# Fitting a minibinder to a DinB family protein

The target, a DinB family protein from Planctomycetaceae: MKVQDAIKAAGVVPGFLWKAYIEDLTDDDMMVRPVEGANHIKWQIGHILVSQVGLVEAVCPGKMPALPEDFADAYTKETASSDDPSAFDSKEDLIRIADEQAAAINAIVDGLSDEELEKPMPEKFQRFGPDVAHLFAFLPSHWTMHAGQWAIIRRKLGKPPLF

The starting design, a 90-residue minibinder: SDYLNEEENIEFFELLIKFAKKVGKDKLIKAMEKVAKELGEEEDFKAYRKAFEETGGPYLTPGETAVFFYGAIQADPKLQRKFMKFLKKQ

Modelled complex:
């Protein structure tokens, strides 16, 4: 199996999981925090989408689709404490952007040679892995780690457990 | 490569959930920590454990805990494969 195919395969279960956690949530439900001081789902998704652009652009400049104008301004350390639903994108728009990025990331991985995937990460990004391949393998894990917190939100809302 | 294919990832996820529900989250975490130590990755696993604790982990069920740690270890194919071998013996 090629490394490119393995990286894409690692994304299949995470892609299903995070969507399953929010499928039966309303847009307003997405503003609920798992515990006091933790981020609500809208902020977490927006943060992931901004982060994915930054990480992929660091190793593959010019390849990621642009986020909507001013999108990143809504998902910062300063906005994390906001409970104003109008300050954040809709559930529908967040999912649409996530799907666009997932497709773009898979296309980017398909276009990378084994040599490009083996390139060392810049020092400041080595916490995500030693090389470009490990960075791309981290992207779906980031989603799943966040989605794991959403079970608490589901319980607060009286939703059935998924697992 | 050490990476799991799609079918192996689904199997790993199912085995991890089943084990967590059988033994509880404390024993799940200890088993993963032991395997990470055997690979020389104990410090990386401590970072995942810290993230778990800081993001509501104490409030999670065993199955929900398994989902979190599935995410944490899937980016590390050596750890994932070694832990999958452990799970198959359970």
């Amino acid at each position: 199996m090629k490394v490119q195919d393995a990286i894409k395969a690692a994304g299949v279960v995470p892609g299903f999981l995070w969507k399953a956690y929010i499928e039966d949530l309303t847009d307003d439900d997405m503003m609920v925090r798992p515990v006091e001081g933790a981020n609500h789902i809208k902020w977490q998704i927006g943060h992931i989408l901004v982060s994915q652009v930054g990480l992929v652009e660091a190793v593959c400049p010019g390849k990621m689709p642009a986020l909507p104008e001013d999108f990143a301004d809504a998902y910062t350390k300063e906005t994390a404490s906001s409970d104003d639903p109008s300050a954040f994108d809709s559930k529908e728009d967040l999912i649409r952007i996530a799907d666009e990025q997932a497709a773009a990331i898979n296309a980017i991985v398909d276009g990378l040679s084994d040599e490009e995937l083996e390139k060392p990460m810049p020092e400041k990004f080595q916490r995500f892995g030693p090389d470009v391949a490990h960075l791309f393998a981290f992207l779906p894990s980031h989603w799943t780690m966040h989605a794991g917190q959403w079970a608490i939100i589901r319980r607060k809302l009286g939703k059935p457990p998924l697992f | 490569s050490d990476y799991l294919n799609e079918e192996e990832n689904i199997e790993f996820f199912e085995l991890l959930i089943k084990f967590a529900k059988k033994v509880g989250k404390d024993k799940l975490i200890k088993a993963m920590e032991k395997v990470a130590k055997e690979l020389g990755e104990e410090e990386d696993f401590k970072a995942y454990r810290k993230a778990f604790e800081e993001t509501g982990g104490p409030y999670l069920t065993p199955g929900e805990t398994a989902v979190f740690f599935y995410g944490a270890i899937q980016a590390d194919p050596k750890l994932q494969r070694k832990f999958m071998k452990f799970l198959k013996k359970q």

The binder's N-terminal loop and helix 1 lay along a nonpolar stretch of the target that included A6, V12, V13 and L17. Binder helices 3 and 4 and their connecting loop covered target M145, Q149, A151 and I152, with the target's positively charged R155 nearby. All structures and changes in binding described here came from computation, and none was checked by experiment.

Each mutant was built on the baseline, meaning the best design so far, and compared with it.

## Around target R155, M1 and I152

The first mutant, E64F, replaced a helix 4 glutamate that rested against target A151 and formed a salt bridge with R155. Basically, E64F pushed predicted binding downward. The mutant could not be placed reliably on the target, so its contacts were unknown. Phenylalanine carries no charge, making loss of the salt bridge a likely cause.

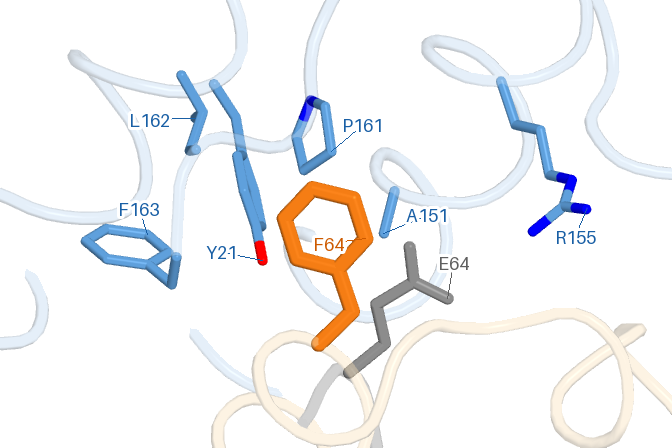
E64F is shown with the old side chain in gray, the new one in orange, and target residues including Y21, A151 and R155 in blue. Each close-up shows one of several predicted models, with close polar atoms joined by dashes; the discussion ignores those that don't recur across predictions.

N5V changed an asparagine in the binder's N-terminal loop that touched target M1. Think of N5V as a downgrade to predicted binding. No dependable complex emerged to explain why, though branched valine may have suited the loop's shape less well than asparagine.

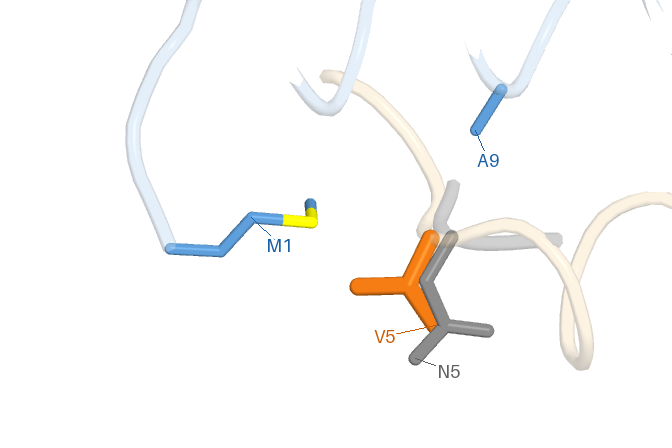
N5V is shown with target M1 and A9.

G56Y put a large ring in the loop after helix 3, where glycine had only grazed target I152. It left predicted binding about unchanged and was not kept. The tyrosine reached target P34, V35, A38 and I152 and hydrogen-bonded to Q149, but binder T55 lost target Q149 and binder V67 lost target Y21. Gains and losses may have cancelled.

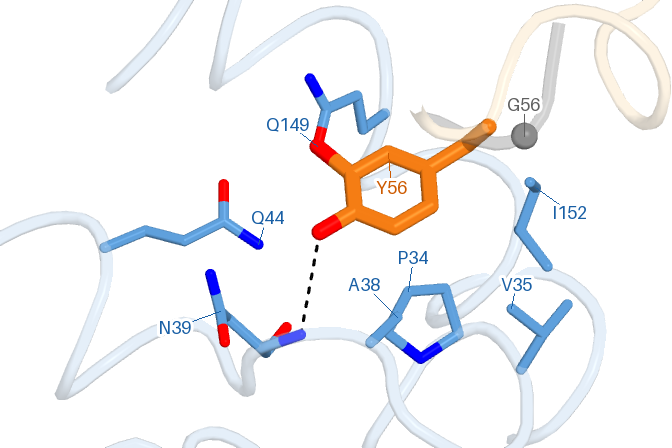
G56Y is shown among target residues including P34, V35, Q149 and I152.

I10E/E64F paired the removal of the salt bridge with a new charge in helix 1, where isoleucine had brushed target V13. Basically, the pair drove predicted binding down. No trustworthy arrangement was found, and since E64F had already hurt alone, the effect of I10E stayed unknown.

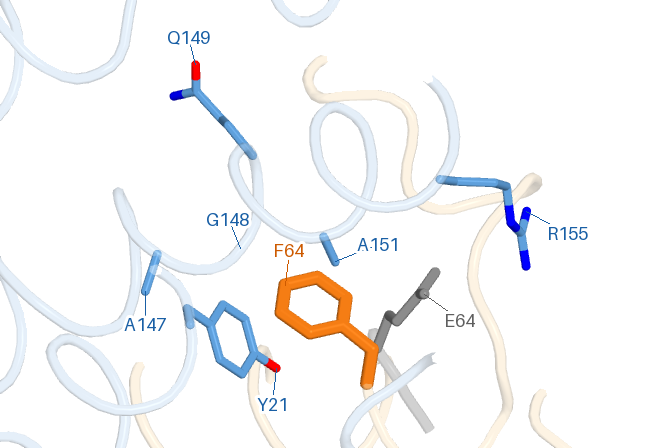
E64F is shown near target residues including Y21, A151 and R155.

G56A/E64R added a methyl group beside target I152 and reversed the charge facing target R155. This amounted to a predicted downgrade. The binding geometry was uncertain; repulsion between the arginines was a plausible cause, but the alanine could also have contributed.

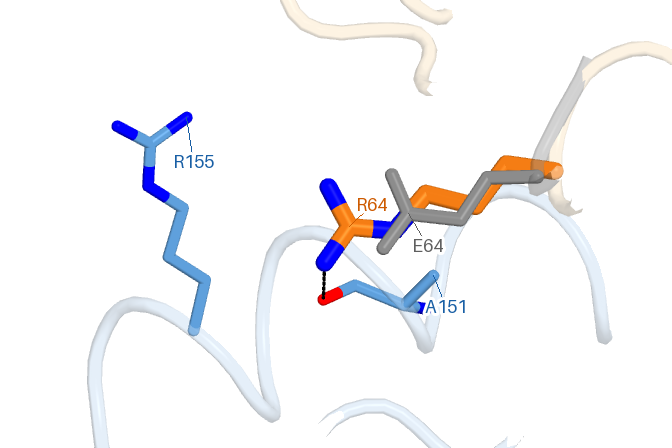
E64R is shown with target A151 and R155.

E64W/A72L enlarged two helix 4 residues, the glutamate paired with target R155 and an alanine against target M145. Together they weakened predicted binding, and the starting design remained the baseline. Again no reliable complex appeared, perhaps because tryptophan could not replace the charge pair.

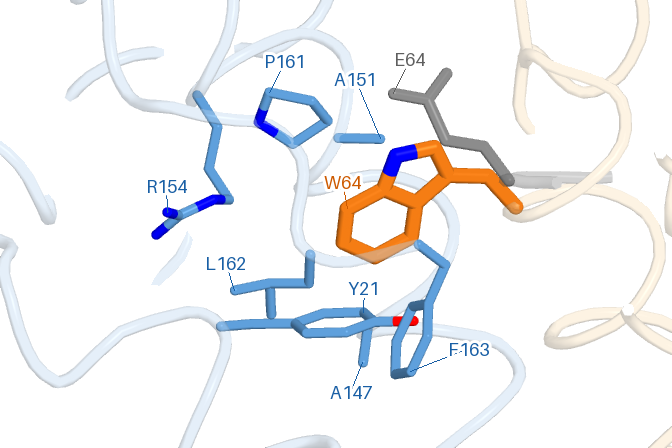
E64W is shown among target residues including Y21, A151, P161 and F163.

## The target helix from A133 to I152

Y3F/A72L removed the hydroxyl from an N-terminal loop tyrosine lying on target A6 and again enlarged the alanine beside target M145. Basically, Y3F/A72L pushed predicted binding upward, and it became the baseline. Binder F3 nestled among target V3, A6, A133, H134 and A137, while binder L72 reached target F138, S141 and M145. Fuller nonpolar packing probably helped, though neither substitution was tested alone.

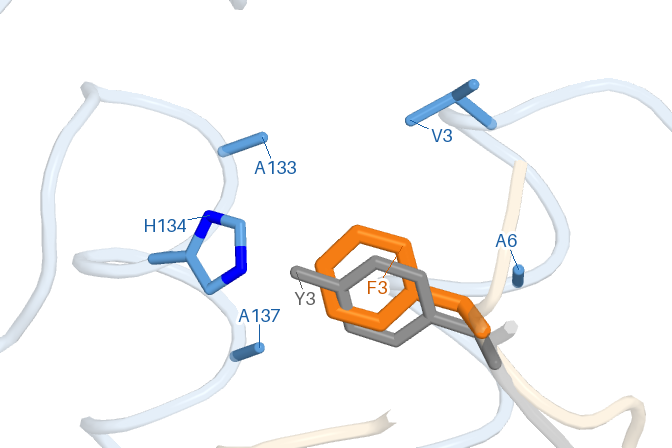
Y3F is shown with target V3, A6, A133, H134 and A137.

T55L replaced a helix 3 threonine that leaned on target Q149. Think of T55L as a large upgrade to predicted binding; it was carried forward. Leucine still touched only Q149, but binder L60 gained target A151, and binder T61 and E64 gained target P161. Binder F68 and Y70 let go of target M145 and P14, respectively. The benefit may therefore have come from reseating the binder, possibly aided by leucine's stronger preference for helices.

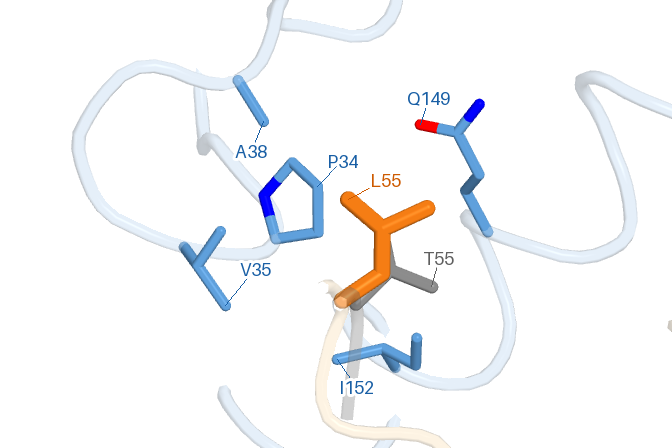
T55L is shown near target residues including V35, Q149 and I152, with the old binder laid onto the new pose.

I17L/G56N altered a helix 1 isoleucine that skimmed target F163 and the loop glycine lightly touching target V35 and I152. It greatly weakened predicted binding. Binder L17 settled against target F163 and binder N56 hydrogen-bonded to target Q149, yet the recently gained contacts of binder L60, T61 and E64 disappeared. The pair may have undone the favorable seating, a loss that a new hydrogen bond need not repay.

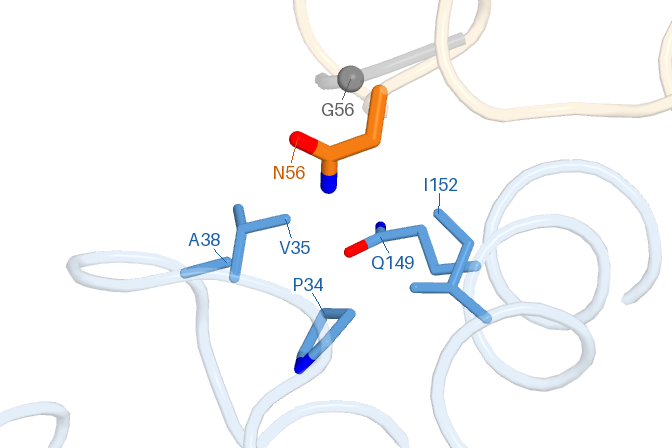
G56N is shown near target residues including V35, Q149 and I152, with the old binder laid onto the new pose.

## Binder helix 1 along target A9 to L17

E6Q/F13Y changed a glutamate resting on target V12 and a phenylalanine set against target V13, L17 and F163. Basically, the pair sent predicted binding sharply downward. Binder Q6 shifted to target A9, binder Y13 lost target F163, and binder F3 lost target A6. A hydroxyl may have been unwelcome in that greasy patch, although removing the glutamate's charge could also have mattered.

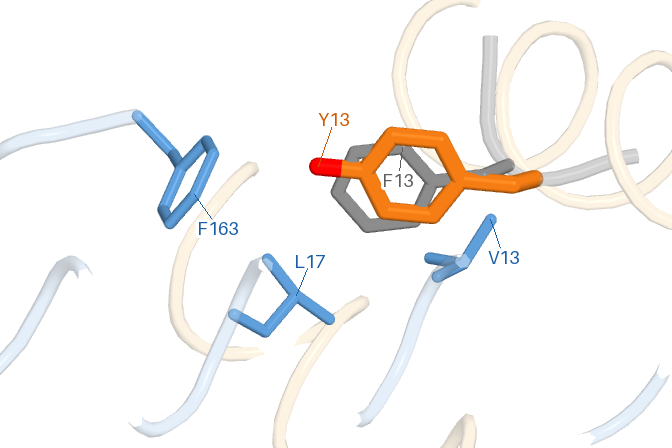
F13Y is shown with target V13, L17 and F163.

N9Q lengthened an asparagine that only just reached target A9, A10 and V13. Think of N9Q as a predicted upgrade, and it joined the baseline. Glutamine sat against both target alanines, suggesting that its extra methylene closed a small gap while keeping a polar tip.

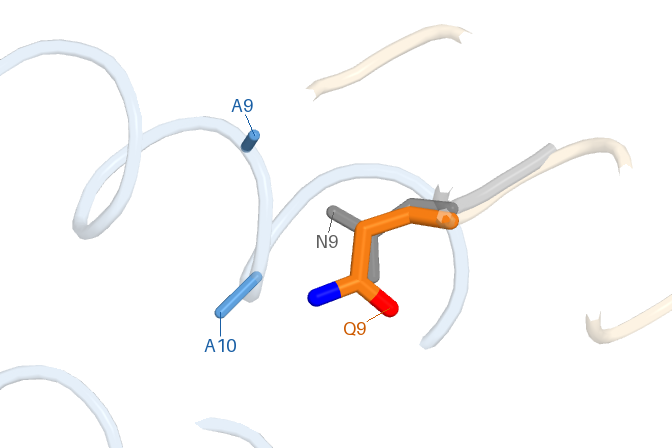
N9Q is shown with target A9 and A10.

E6K/F69A reversed the charge beside target V12 and trimmed a helix 4 phenylalanine with no lasting target contact. The mutant weakened predicted binding. Lysine still touched V12, binder I17 gained target F163, and binder A75 slipped off target F138. These shifts explained little; either the charge or lost support within the binder could have been responsible.

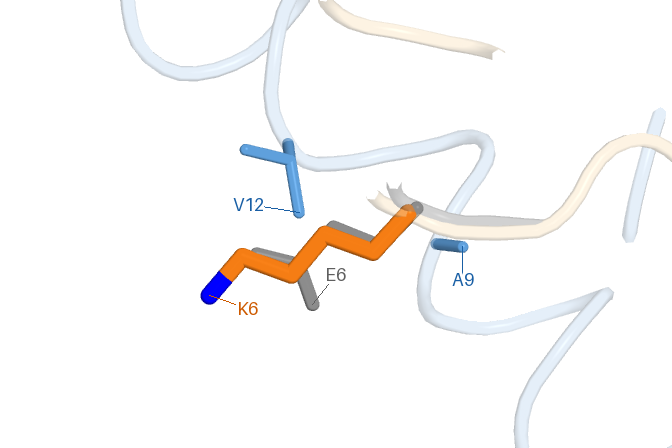
E6K is shown with target A9 and V12.

## The binder's middle helices and their surroundings

M32V/A51K changed residues in helices 2 and 3, neither in steady contact with the target. Basically, the pair lifted predicted binding, and both substitutions were kept. Neither new side chain engaged the target, but binder Q74 traded its hydrogen bond to the backbone of target A10 for one to T144, leaving target P14 and resting on S141. The effect was presumably indirect and could not be assigned to either substitution.

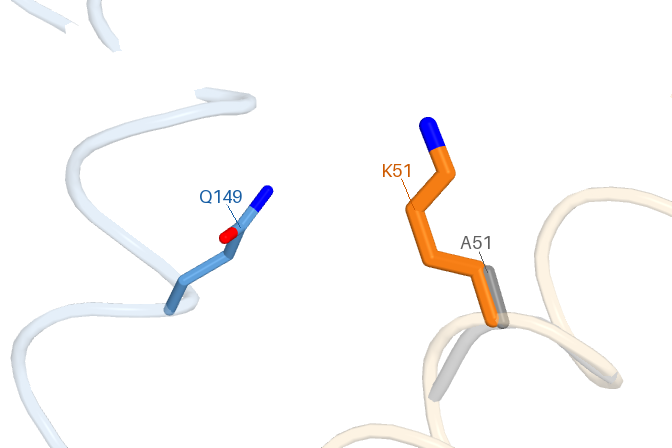
A51K is shown with target Q149.

E6H/A75N replaced the glutamate on target V12 and a helix 4 alanine on target F138. Think of it as a downgrade to predicted binding. Histidine stayed on V12, while asparagine left F138 for target M145 and a hydrogen bond to S141. Binder F3 also lost target A137. Stripping water from the amide may have cost more than its bond returned, though E6H was an equally open suspect.

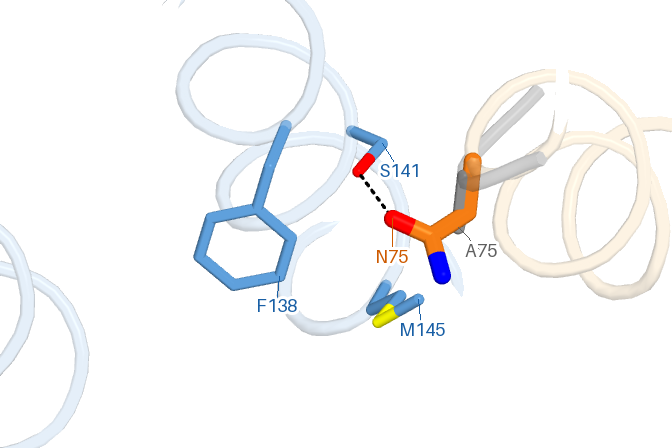
A75N is shown with target F138, S141 and M145.

L55N/E64D made the residue on target Q149 polar and shortened the glutamate that touched target A151 and P161 and paired with R155. It weakened predicted binding. Asparagine still met Q149, and aspartate kept A151 and hydrogen-bonded to target Y21, but the salt bridge was gone. Reach probably mattered as well as charge, although giving up the helpful leucine might alone have explained the decline.

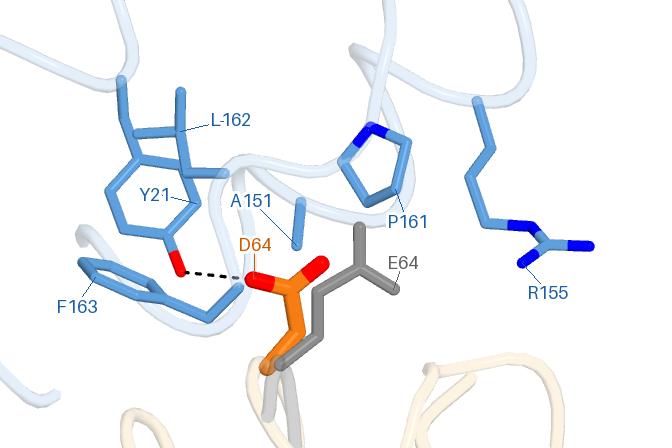
E64D is shown among target residues including Y21, A151 and R155.

## The binder's loops and helix 1

L4M/G56L changed two lightly engaged loop residues, a leucine near target M1, A6 and A9 and the glycine near target V35 and I152. Basically, the pair pushed predicted binding far downward. No credible placement emerged to show why. The reseated loop may have needed glycine, but tyrosine had been tolerated there before T55L, and L4M was never tested alone.

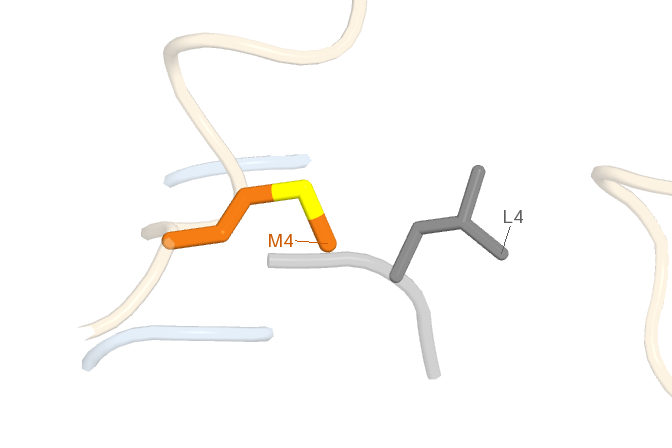
L4M is shown with the mutant laid onto the earlier design's pose and no target residue close enough to draw.

I10M swapped the helix 1 isoleucine that brushed target V13 for a more flexible nonpolar residue. Think of I10M as a roughly neutral substitution for predicted binding; the baseline stayed. Methionine only skimmed target V12 and V13, so it probably offered little new packing.

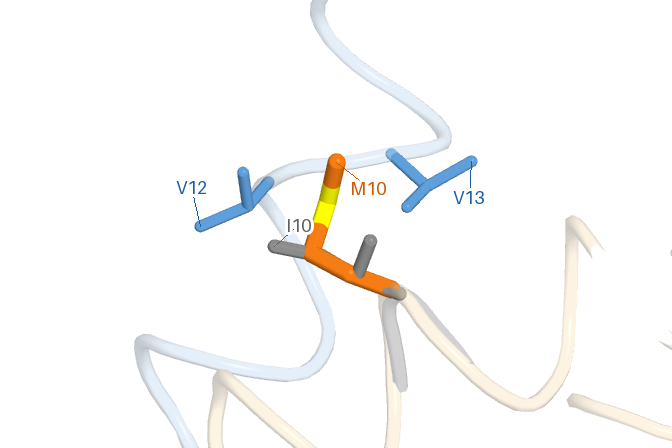
I10M is shown with target V12 and V13.

## The interface as a whole

The best design carried Y3F/N9Q/M32V/A51K/T55L/A72L. It had a confidently modelled interface and was predicted to bind far better than the start.

Its sequence: SDFLNEEEQIEFFELLIKFAKKVGKDKLIKAVEKVAKELGEEEDFKAYRKKFEELGGPYLTPGETAVFFYGLIQADPKLQRKFMKFLKKQ

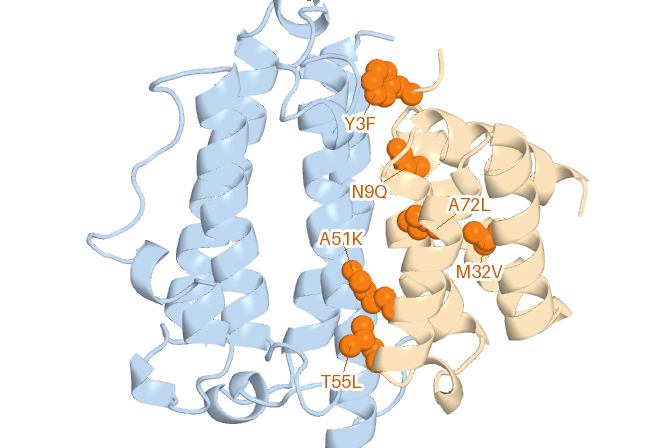
The final complex is shown with the target in pale blue, the binder in pale orange, and side chains that differ from the start as orange spheres.

The predictions favored a broad nonpolar surface with a few well-placed polar groups. On the binder, that meant phenylalanine at position 3 against target A6, A133, H134 and A137, and at position 13 against target V13, L17 and F163. Single substitutions gave the clearest support to leucine at 55 beside target Q149, glutamine at 9 over target A9 and A10, asparagine rather than valine at 5, and glutamate at 64 within reach of target R155. Binder Q74 supplied a hydrogen bond to target T144, while binder F3, V32, K51 and L72 earned their places only in pairs.

The predictions disfavored every mutant that gave up binder E64. More tentatively, because the substitutions came in pairs, they argued against replacing binder E6, adding polarity at 13 or 75, trimming F69, or enlarging G56 once L55 was present. New hydrogen bonds were no guarantee of better predicted binding when existing packing was lost alongside them.